# Mutating a minibinder against ribosomal protein L19

The target is 50S ribosomal protein L19 from Candidatus Roizmanbacteria.

Target sequence: MANHIIVKDVDCKIGDTIKISYSFKEGDKFKKQIFQGILLAIKGEGNNRMITVRKLSHDNLGIERIFPVISPFIESVTVVKHGVVRRSKLYFIRKLSESELRDRLT

Starting binder sequence: SESEEEKLQKAQARVYARMFFLYVKKERGEKLTPEEQKEVEEIMEEGKKVFGDGNGETLKYMYNSMKQMYKEMKQ

Predicted complex (target, then binder):
């Protein structure tokens, strides 16, 4: 059970605030976006590893993204801040996120 | 020489990128060509191979990630 993961040569720990820069081609256009949030979970093993990142917003309904570690669309990752969420709050957020993910997969 | 893990990782990345391209085309309402329709089946078979045991579950998470990425692209 891993509490940290290396993504694009950056060591990320659960609870960190990380900034993910990613890009993709839509038609003939190149689009770049940044997703910044709390690393909530690391799932899978080896090359099948995925991270769940929850964007902080002013409402209580945060946006969560799942990024496969092997995704070619990730350009860079930066750890913005270490351990910004208390362990008890992080545990609750992880439980909610897993429930929401399960509902969407069914 | 390139390790087996590195070769597998490159194949996984290529499969993921190709799946995303096909997904985006379908979501924009563009019809897949007959060649692209055949490619959908071929890429799914390759995906099961390169992602190994638990392939169905891993592919579900990959698909979910693609849907989330596309939703953020939309206007």
């Amino acid at each position: 059970m891993a509490n940290h993961i290396i993504v694009k040569d950056v060591d990320c720990k659960i609870g960190d605030t990380i900034k993910i820069s990613y890009s993709f081609k839509e038609g003939d256009k190149f689009k770049k976006q940044i997703f910044q949030g709390i690393l909530l979970a690391i799932k899978g093993e080896g090359n099948n590893r995925m991270i769940t990142v929850r964007k902080l917003s002013h409402d209580n309904l945060g946006i969560e993204r799942i990024f496969p570690v092997i995704s070619p669309f990730i350009e860079s990752v930066t750890v913005v801040k270490h351990g910004v969420v208390r362990r008890s709050k992080l545990y609750f957020i992880r439980k909610l996120s897993e429930s929401e993910l399960r509902d969407r997969l069914t | 020489s390139e390790s087996e893990e590195e070769k597998l990782q490159k194949a996984q990345a290529r499969v993921y990128a190709r799946m995303f391209f096909l997904y985006v085309k379908k979501e924009r309402g563009e019809k897949l060509t007959p060649e692209e329709q055949k490619e959908v089946e071929e890429i799914m078979e390759e995906g099961k191979k390169v992602f190994g045991d638990g392939n169905g579950e891993t592919l579900k998470y990959m698909y979910n990630s693609m849907k989330q990425m596309y939703k953020e692209m939309k206007q």

All structures and binding effects described here are computed predictions, not measurements.

1. The first mutant is Y61D+N64E, both in binder helix 3. In the starting design, Y61 rests on target M50, and N64 grazes target I66. In this binder, the pair is predicted to boost binding greatly, and the mutant becomes the parent sequence for further changes. D61 keeps the M50 contact and adds a salt bridge to target K43, while binder E64 still only grazes I66. The new charge pairing is a plausible cause, though the two mutations are not tested separately.

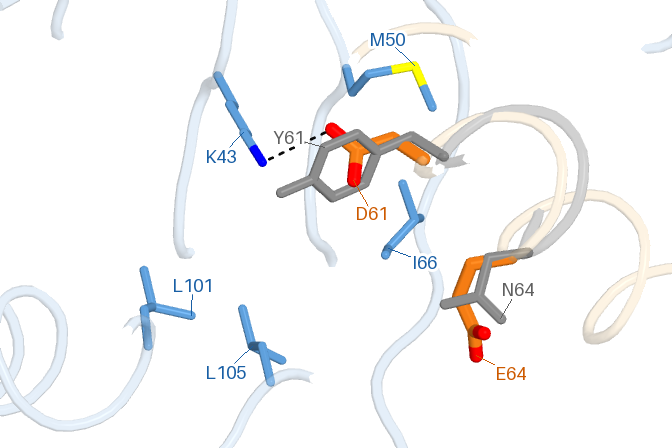
Y61D+N64E near target K43, M50 and I66, with old side chains in gray, new ones in orange and target residues in blue. Dashes in these pictures mark polar contacts in a single prediction; the discussion ignores those that don't recur across predictions.

2. Y16F+D61F changes Y16 in helix 1, which lies against target P68, S71 and F73, and D61, which meets target K43 and M50. This variant is expected to be far less able to bind, so the parent sequence stays. No reliable pose emerges. Losing the salt bridge is a likely cost, and the missing tyrosine hydroxyl may matter too.

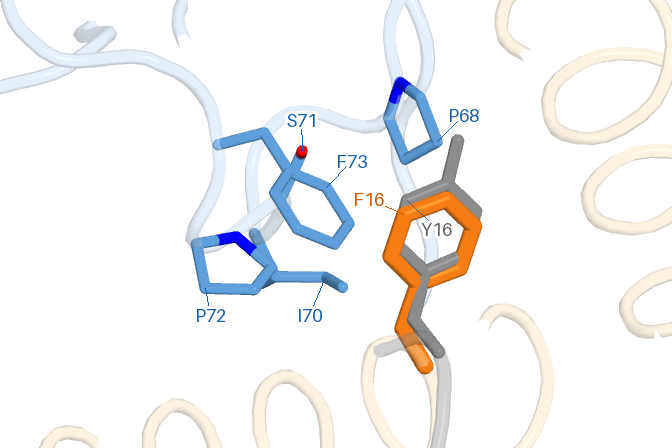
Y16F beside target P68, I70, S71, P72 and F73.

3. D61E+M62W alters the binder's partner for target K43 along with its neighbor M62, which nestles against target M50, P68 and I70. Modelled binding is much weaker than for the parent sequence. The mutant cannot be placed with confidence, but both side chains grow, so crowding around target M50 is one possibility.

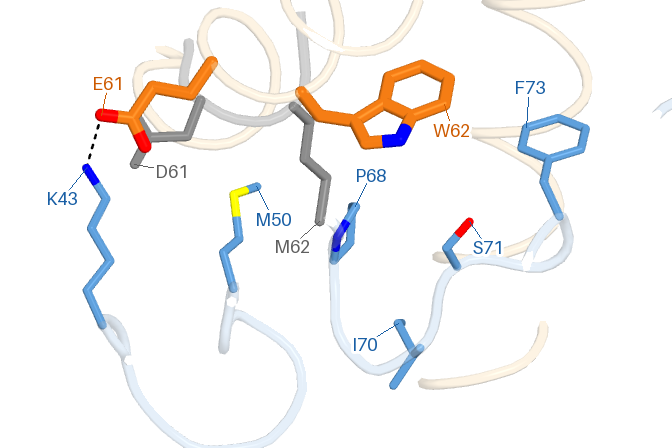
D61E+M62W with target K43, M50, P68 and I70.

4. Next is F51L+E64D+M69A. Binder F51, in helix 2, touches target N48 and I70, binder E64 skims target I66, and M69 sits against target Y22, F24 and F73. These mutations are predicted to reduce binding sharply. There is no trustworthy structure to inspect. Alanine probably cannot fill methionine's space among the aromatic rings, although any of the three changes could contribute.

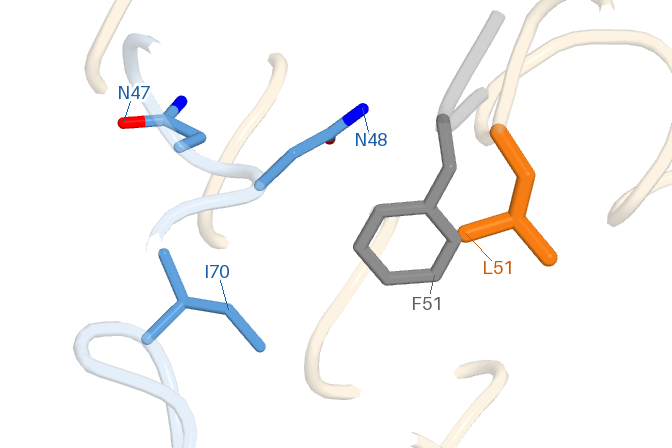
F51L overlaid on the parent's pose, near target N47, N48 and I70.

5. Y16M+M73L replaces the ring lying on target P68, S71 and F73, and a helix 3 methionine touching target F24 and E26. The variant is expected to bind far less well. M16 trades target F73 for P72, L73 meets target Y22, F24 and Q33, and binder Q68 loses its hydrogen bond to the backbone of target I66. Contacts gained elsewhere may not make up for that bond and the broad tyrosine ring.

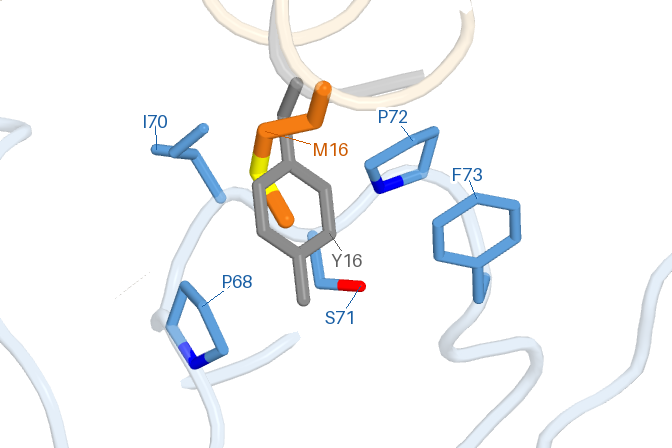
Y16M alongside target P68, S71, P72 and F73.

6. T58I+S65G removes two hydroxyls from helix 3. T58 hydrogen-bonds to target N48, while S65 bonds to the backbone of target I66 and touches target P68. The mutant's computed binding falls far below that of the parent sequence, and its pose is uncertain. Glycine has no side chain to make serine's hydrogen bond and tends to destabilize helices, which makes it a reasonable suspect.

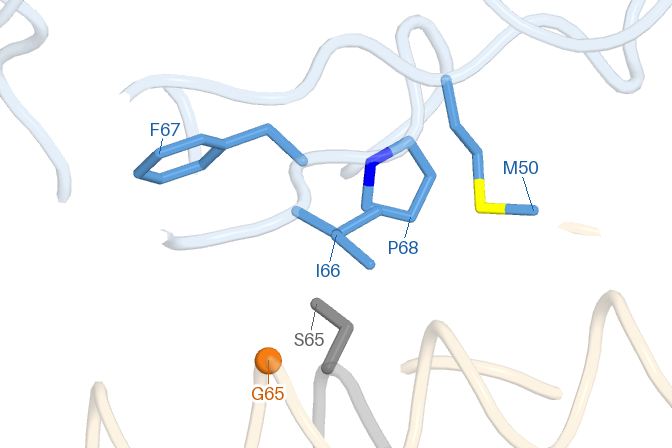
S65G near target M50, I66, F67 and P68.

7. In Q12E+S65D, acids replace Q12 of helix 1, which hydrogen-bonds to target N47 and touches I70, and S65, the partner of target I66. The pair is predicted to reduce binding heavily. No dependable pose is found. A charge pressed against the target's backbone at binder position 65 may be costly, since it must shed water to fit.

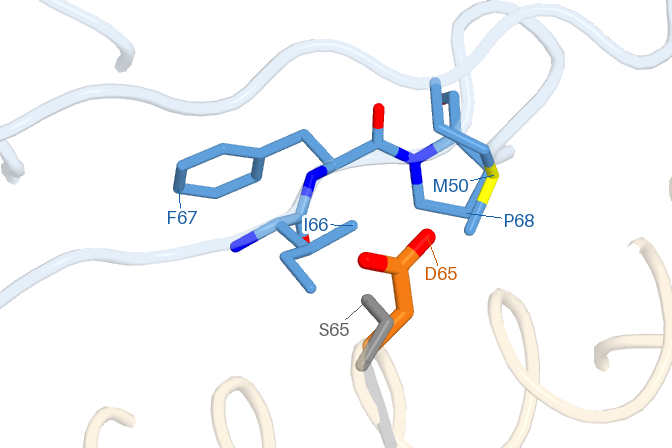
S65D superimposed on the parent's pose, with target I66, F67 and P68.

8. G54I+E72D changes a loop glycine with no lasting target contact and a helix 3 glutamate that pairs with target R65. This variant is expected to bind better and becomes the parent sequence. D72 keeps the salt bridge, hydrogen-bonds to target Y22 and makes a backbone hydrogen bond with target Q33, while I54 just brushes target N48. Binder E57 also gains a salt bridge to target K43. The shorter acid may fit its site more neatly, but the loop mutation could share the credit.

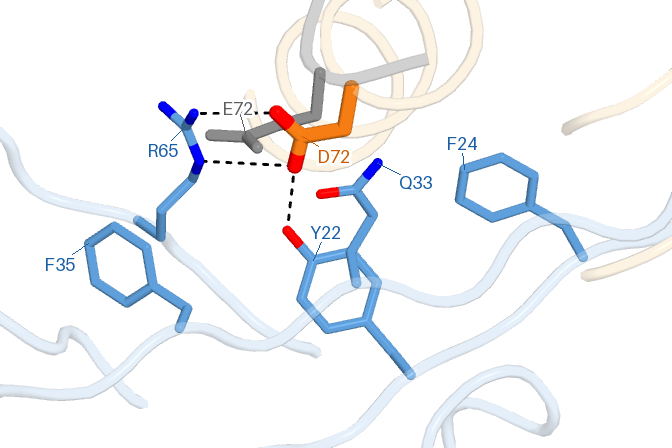
E72D among target Y22, F24, Q33 and R65.

9. A17R+E41D involves A17 in helix 1, which touches target F73, and E41 in helix 2, which has no stable contact with the target. The mutant is modelled to bind about as strongly as the parent sequence and is not kept. R17 reaches target P72 as well as F73, and D41 stays out of contact. The extra reach apparently adds little here.

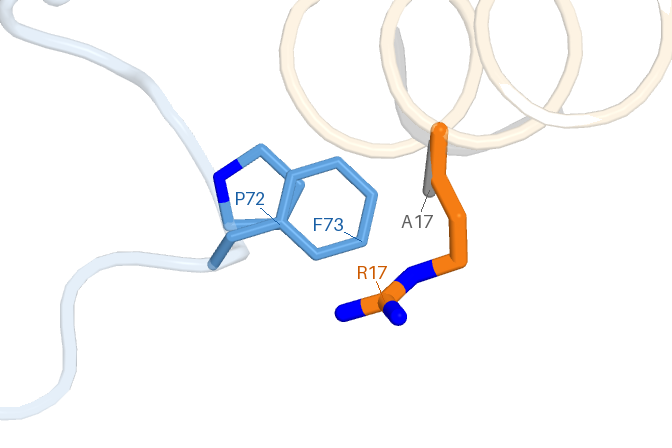
A17R next to target P72 and F73.

10. R28K+Q68K introduces two lysines. Binder R28 forms a salt bridge with target E26, while Q68 hydrogen-bonds to the backbone of target E64 and I66 and leans on target R65. In this binder, the pair reduces predicted binding. K28 retains the salt bridge, but K68 keeps only the R65 contact. Glutamine's amide can both donate and accept hydrogen bonds along a strand, whereas lysine can only donate, which may explain the drop.

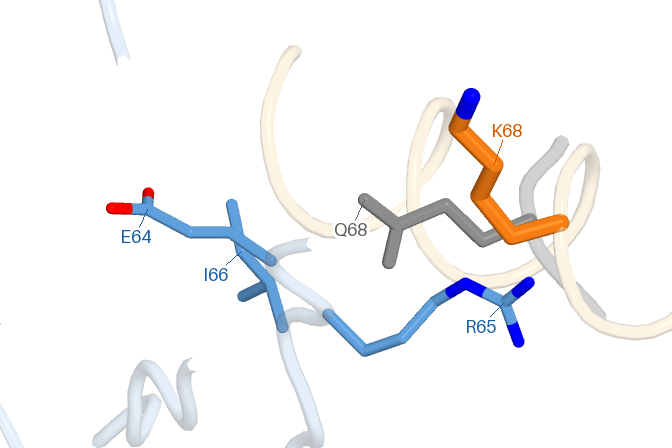
Q68K beside target E64, R65 and I66.

11. A17R+F51I+T58I spans all three helices. A17 touches target F73, F51 contacts target I70 and makes a backbone hydrogen bond with N48, and T58 now only skims target G44, N48 and M50. The variant is expected to be better able to bind, and it takes over as the parent sequence. I58 settles against target K43 and M50, I51 bonds backbone to backbone with target N48, and R17 adds target P72. Since A17R does little in mutant 9, the isoleucines are plausible contributors. T58I is also tolerated here, adding to the suspicion of glycine in mutant 6.

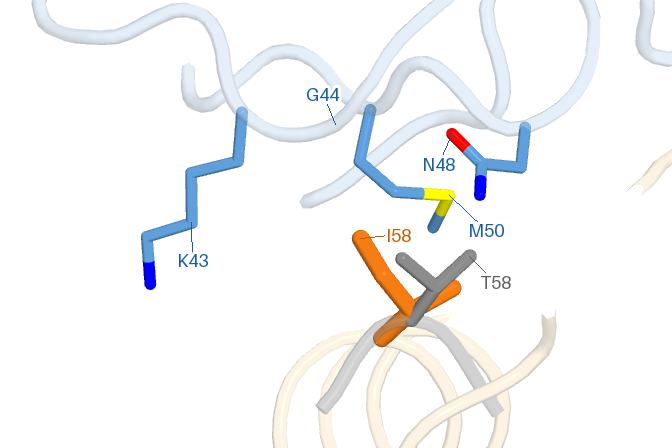
T58I with target K43, G44, N48 and M50.

12. In R17A+S65N+M73V, the outgoing R17 touches target P72 and F73, and S65 bonds to target I66. Binder M73 contacts target F24 and E26 and makes a backbone hydrogen bond with K31. The combination is predicted to weaken binding greatly. A17 hardly reaches target F73, and V73 lacks the K31 bond, though N65 preserves the bond to I66. The lost contacts may be responsible, as may the poorer helix-forming tendencies of valine and asparagine.

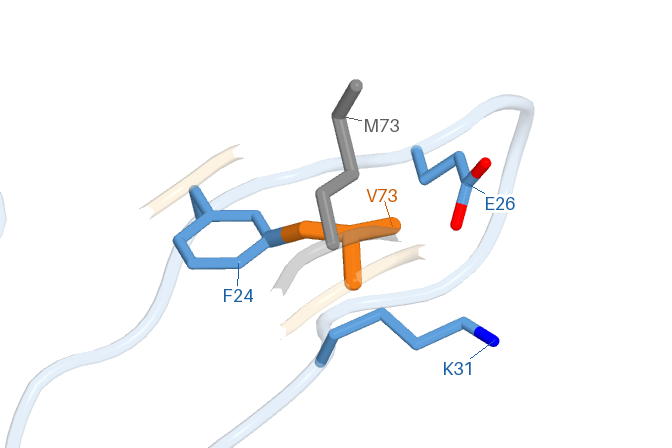
M73V near target F24, E26 and K31.

13. A13S+Q75L changes A13 in helix 1, which rests on target P72, and the binder's terminal Q75, which has a backbone hydrogen bond with target K31. Computed binding is stronger than for the parent sequence, so both mutations carry forward. S13 stays on P72, L75 lies against target F24 and K31, and binder F20 and M69 pick up target F24 and Y22, respectively. Fuller nonpolar coverage of this aromatic patch may be the benefit, though neither mutation is isolated.

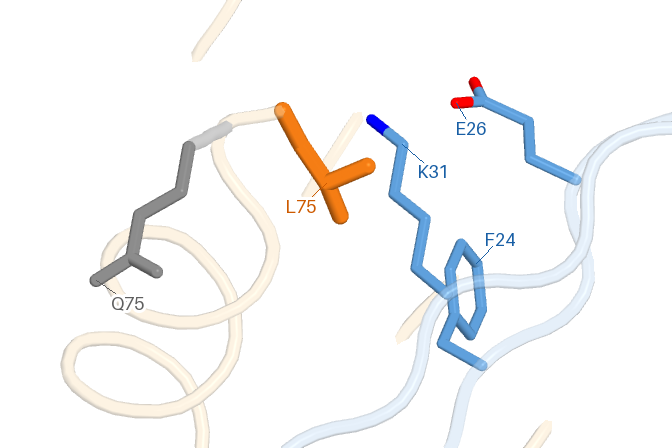
Q75L near target F24, E26 and K31, with the old binder overlaid on the new pose.

14. Y16M+D61N replaces Y16, now on target P68, I70 and P72, and D61, which pairs with target K43 and touches M50 and I66. The variant is expected to be much less able to bind. The binder shifts, N61 makes no salt bridge, M16 lets go of target P68, and I51 loses its backbone bond with target N48. Together with mutants 2 and 5, this suggests that the tyrosine, the negative charge or both help hold the binder in position.

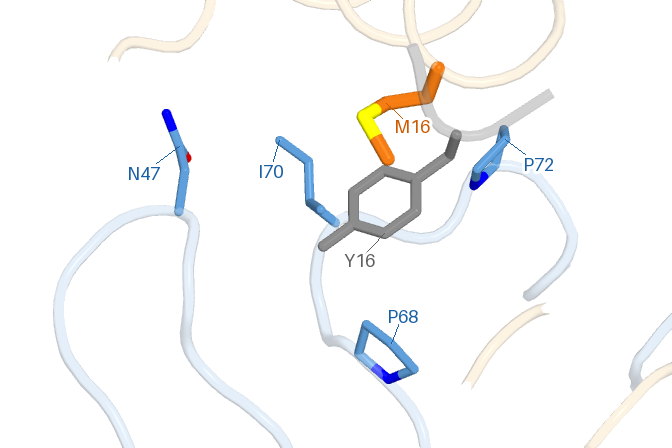
Y16M with target N47, P68, I70 and P72.

15. Q12I+D61E swaps the glutamine touching target I70 and lengthens the acid paired with target K43. The mutant is modelled to bind more weakly than the parent sequence. E61 keeps the salt bridge and I12 touches target N47 and I70, so the local contacts do not explain the decline. Farther away, binder M69 slips off target Y22 and D72 sits less closely against target R65, perhaps reflecting a subtly altered fit.

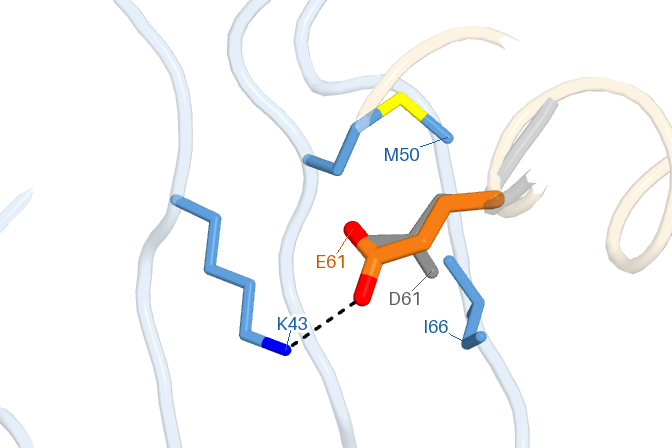
D61E beside target K43, M50 and I66.

16. F20Y+D61F+S65Q changes F20 in helix 1, which contacts target F24 and F73, along with the binder's partners for target K43 and the I66 backbone. These mutations are predicted to reduce binding severely, and the parent sequence stays. No convincing pose results. Phenylalanine cannot form the salt bridge, and glutamine may be too long for serine's place, but their effects cannot be separated from that of F20Y.

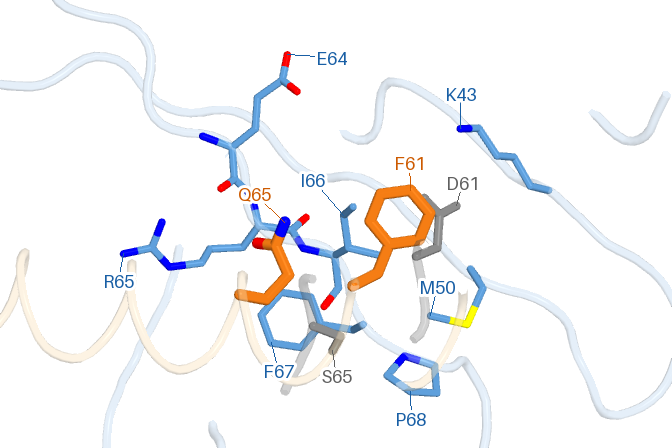
D61F+S65Q laid onto the parent's pose, near target K43, M50, I66 and P68.

The best design overall is mutant 13, predicted to bind far better than the start and with a confidently modelled interface. It carries A13S+A17R+F51I+G54I+T58I+Y61D+N64E+E72D+Q75L.

Final binder sequence: SESEEEKLQKAQSRVYRRMFFLYVKKERGEKLTPEEQKEVEEIMEEGKKVIGDINGEILKDMYESMKQMYKDMKL

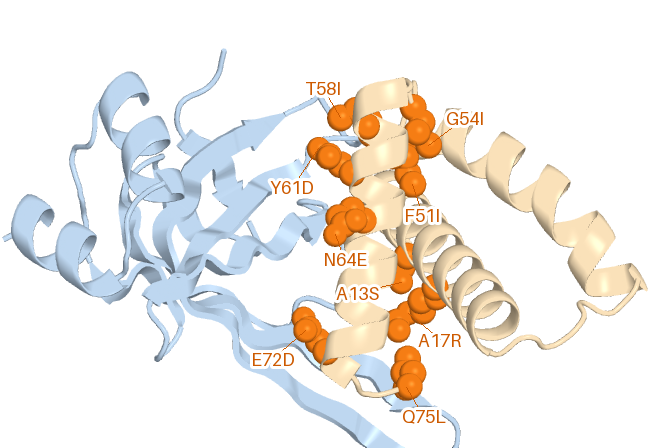
The final complex, with the target in pale blue, the binder in pale orange and side chains that differ from the start as orange spheres.

What does this target want from a binder? The mutations come in groups, so preferences at single positions are inferences. Along binder helix 3, the predictions favor short acids: D61 facing target K43, supported by binder E57, and D72 facing target R65 and Y22. Between them, they favor a small hydroxyl at binder position 65 and a glutamine at 68, both hydrogen-bonding to the backbone of a target strand.

Around these polar contacts, the predictions favor nonpolar packing. Binder I58 and M62 cover target M50, while binder F20, M69, M73 and L75 gather on the aromatic patch of target Y22, F24 and F73. Binder Y16 spreads its ring across target P68, I70 and P72, and the backbone of binder I51 holds target N48.

The changes to avoid are those seen in mutants with weaker predicted binding: a neutral or longer residue at binder position 61, glycine or a larger side chain at 65, lysine at 68, tryptophan at 62, and replacements for Y16, M69 or M73.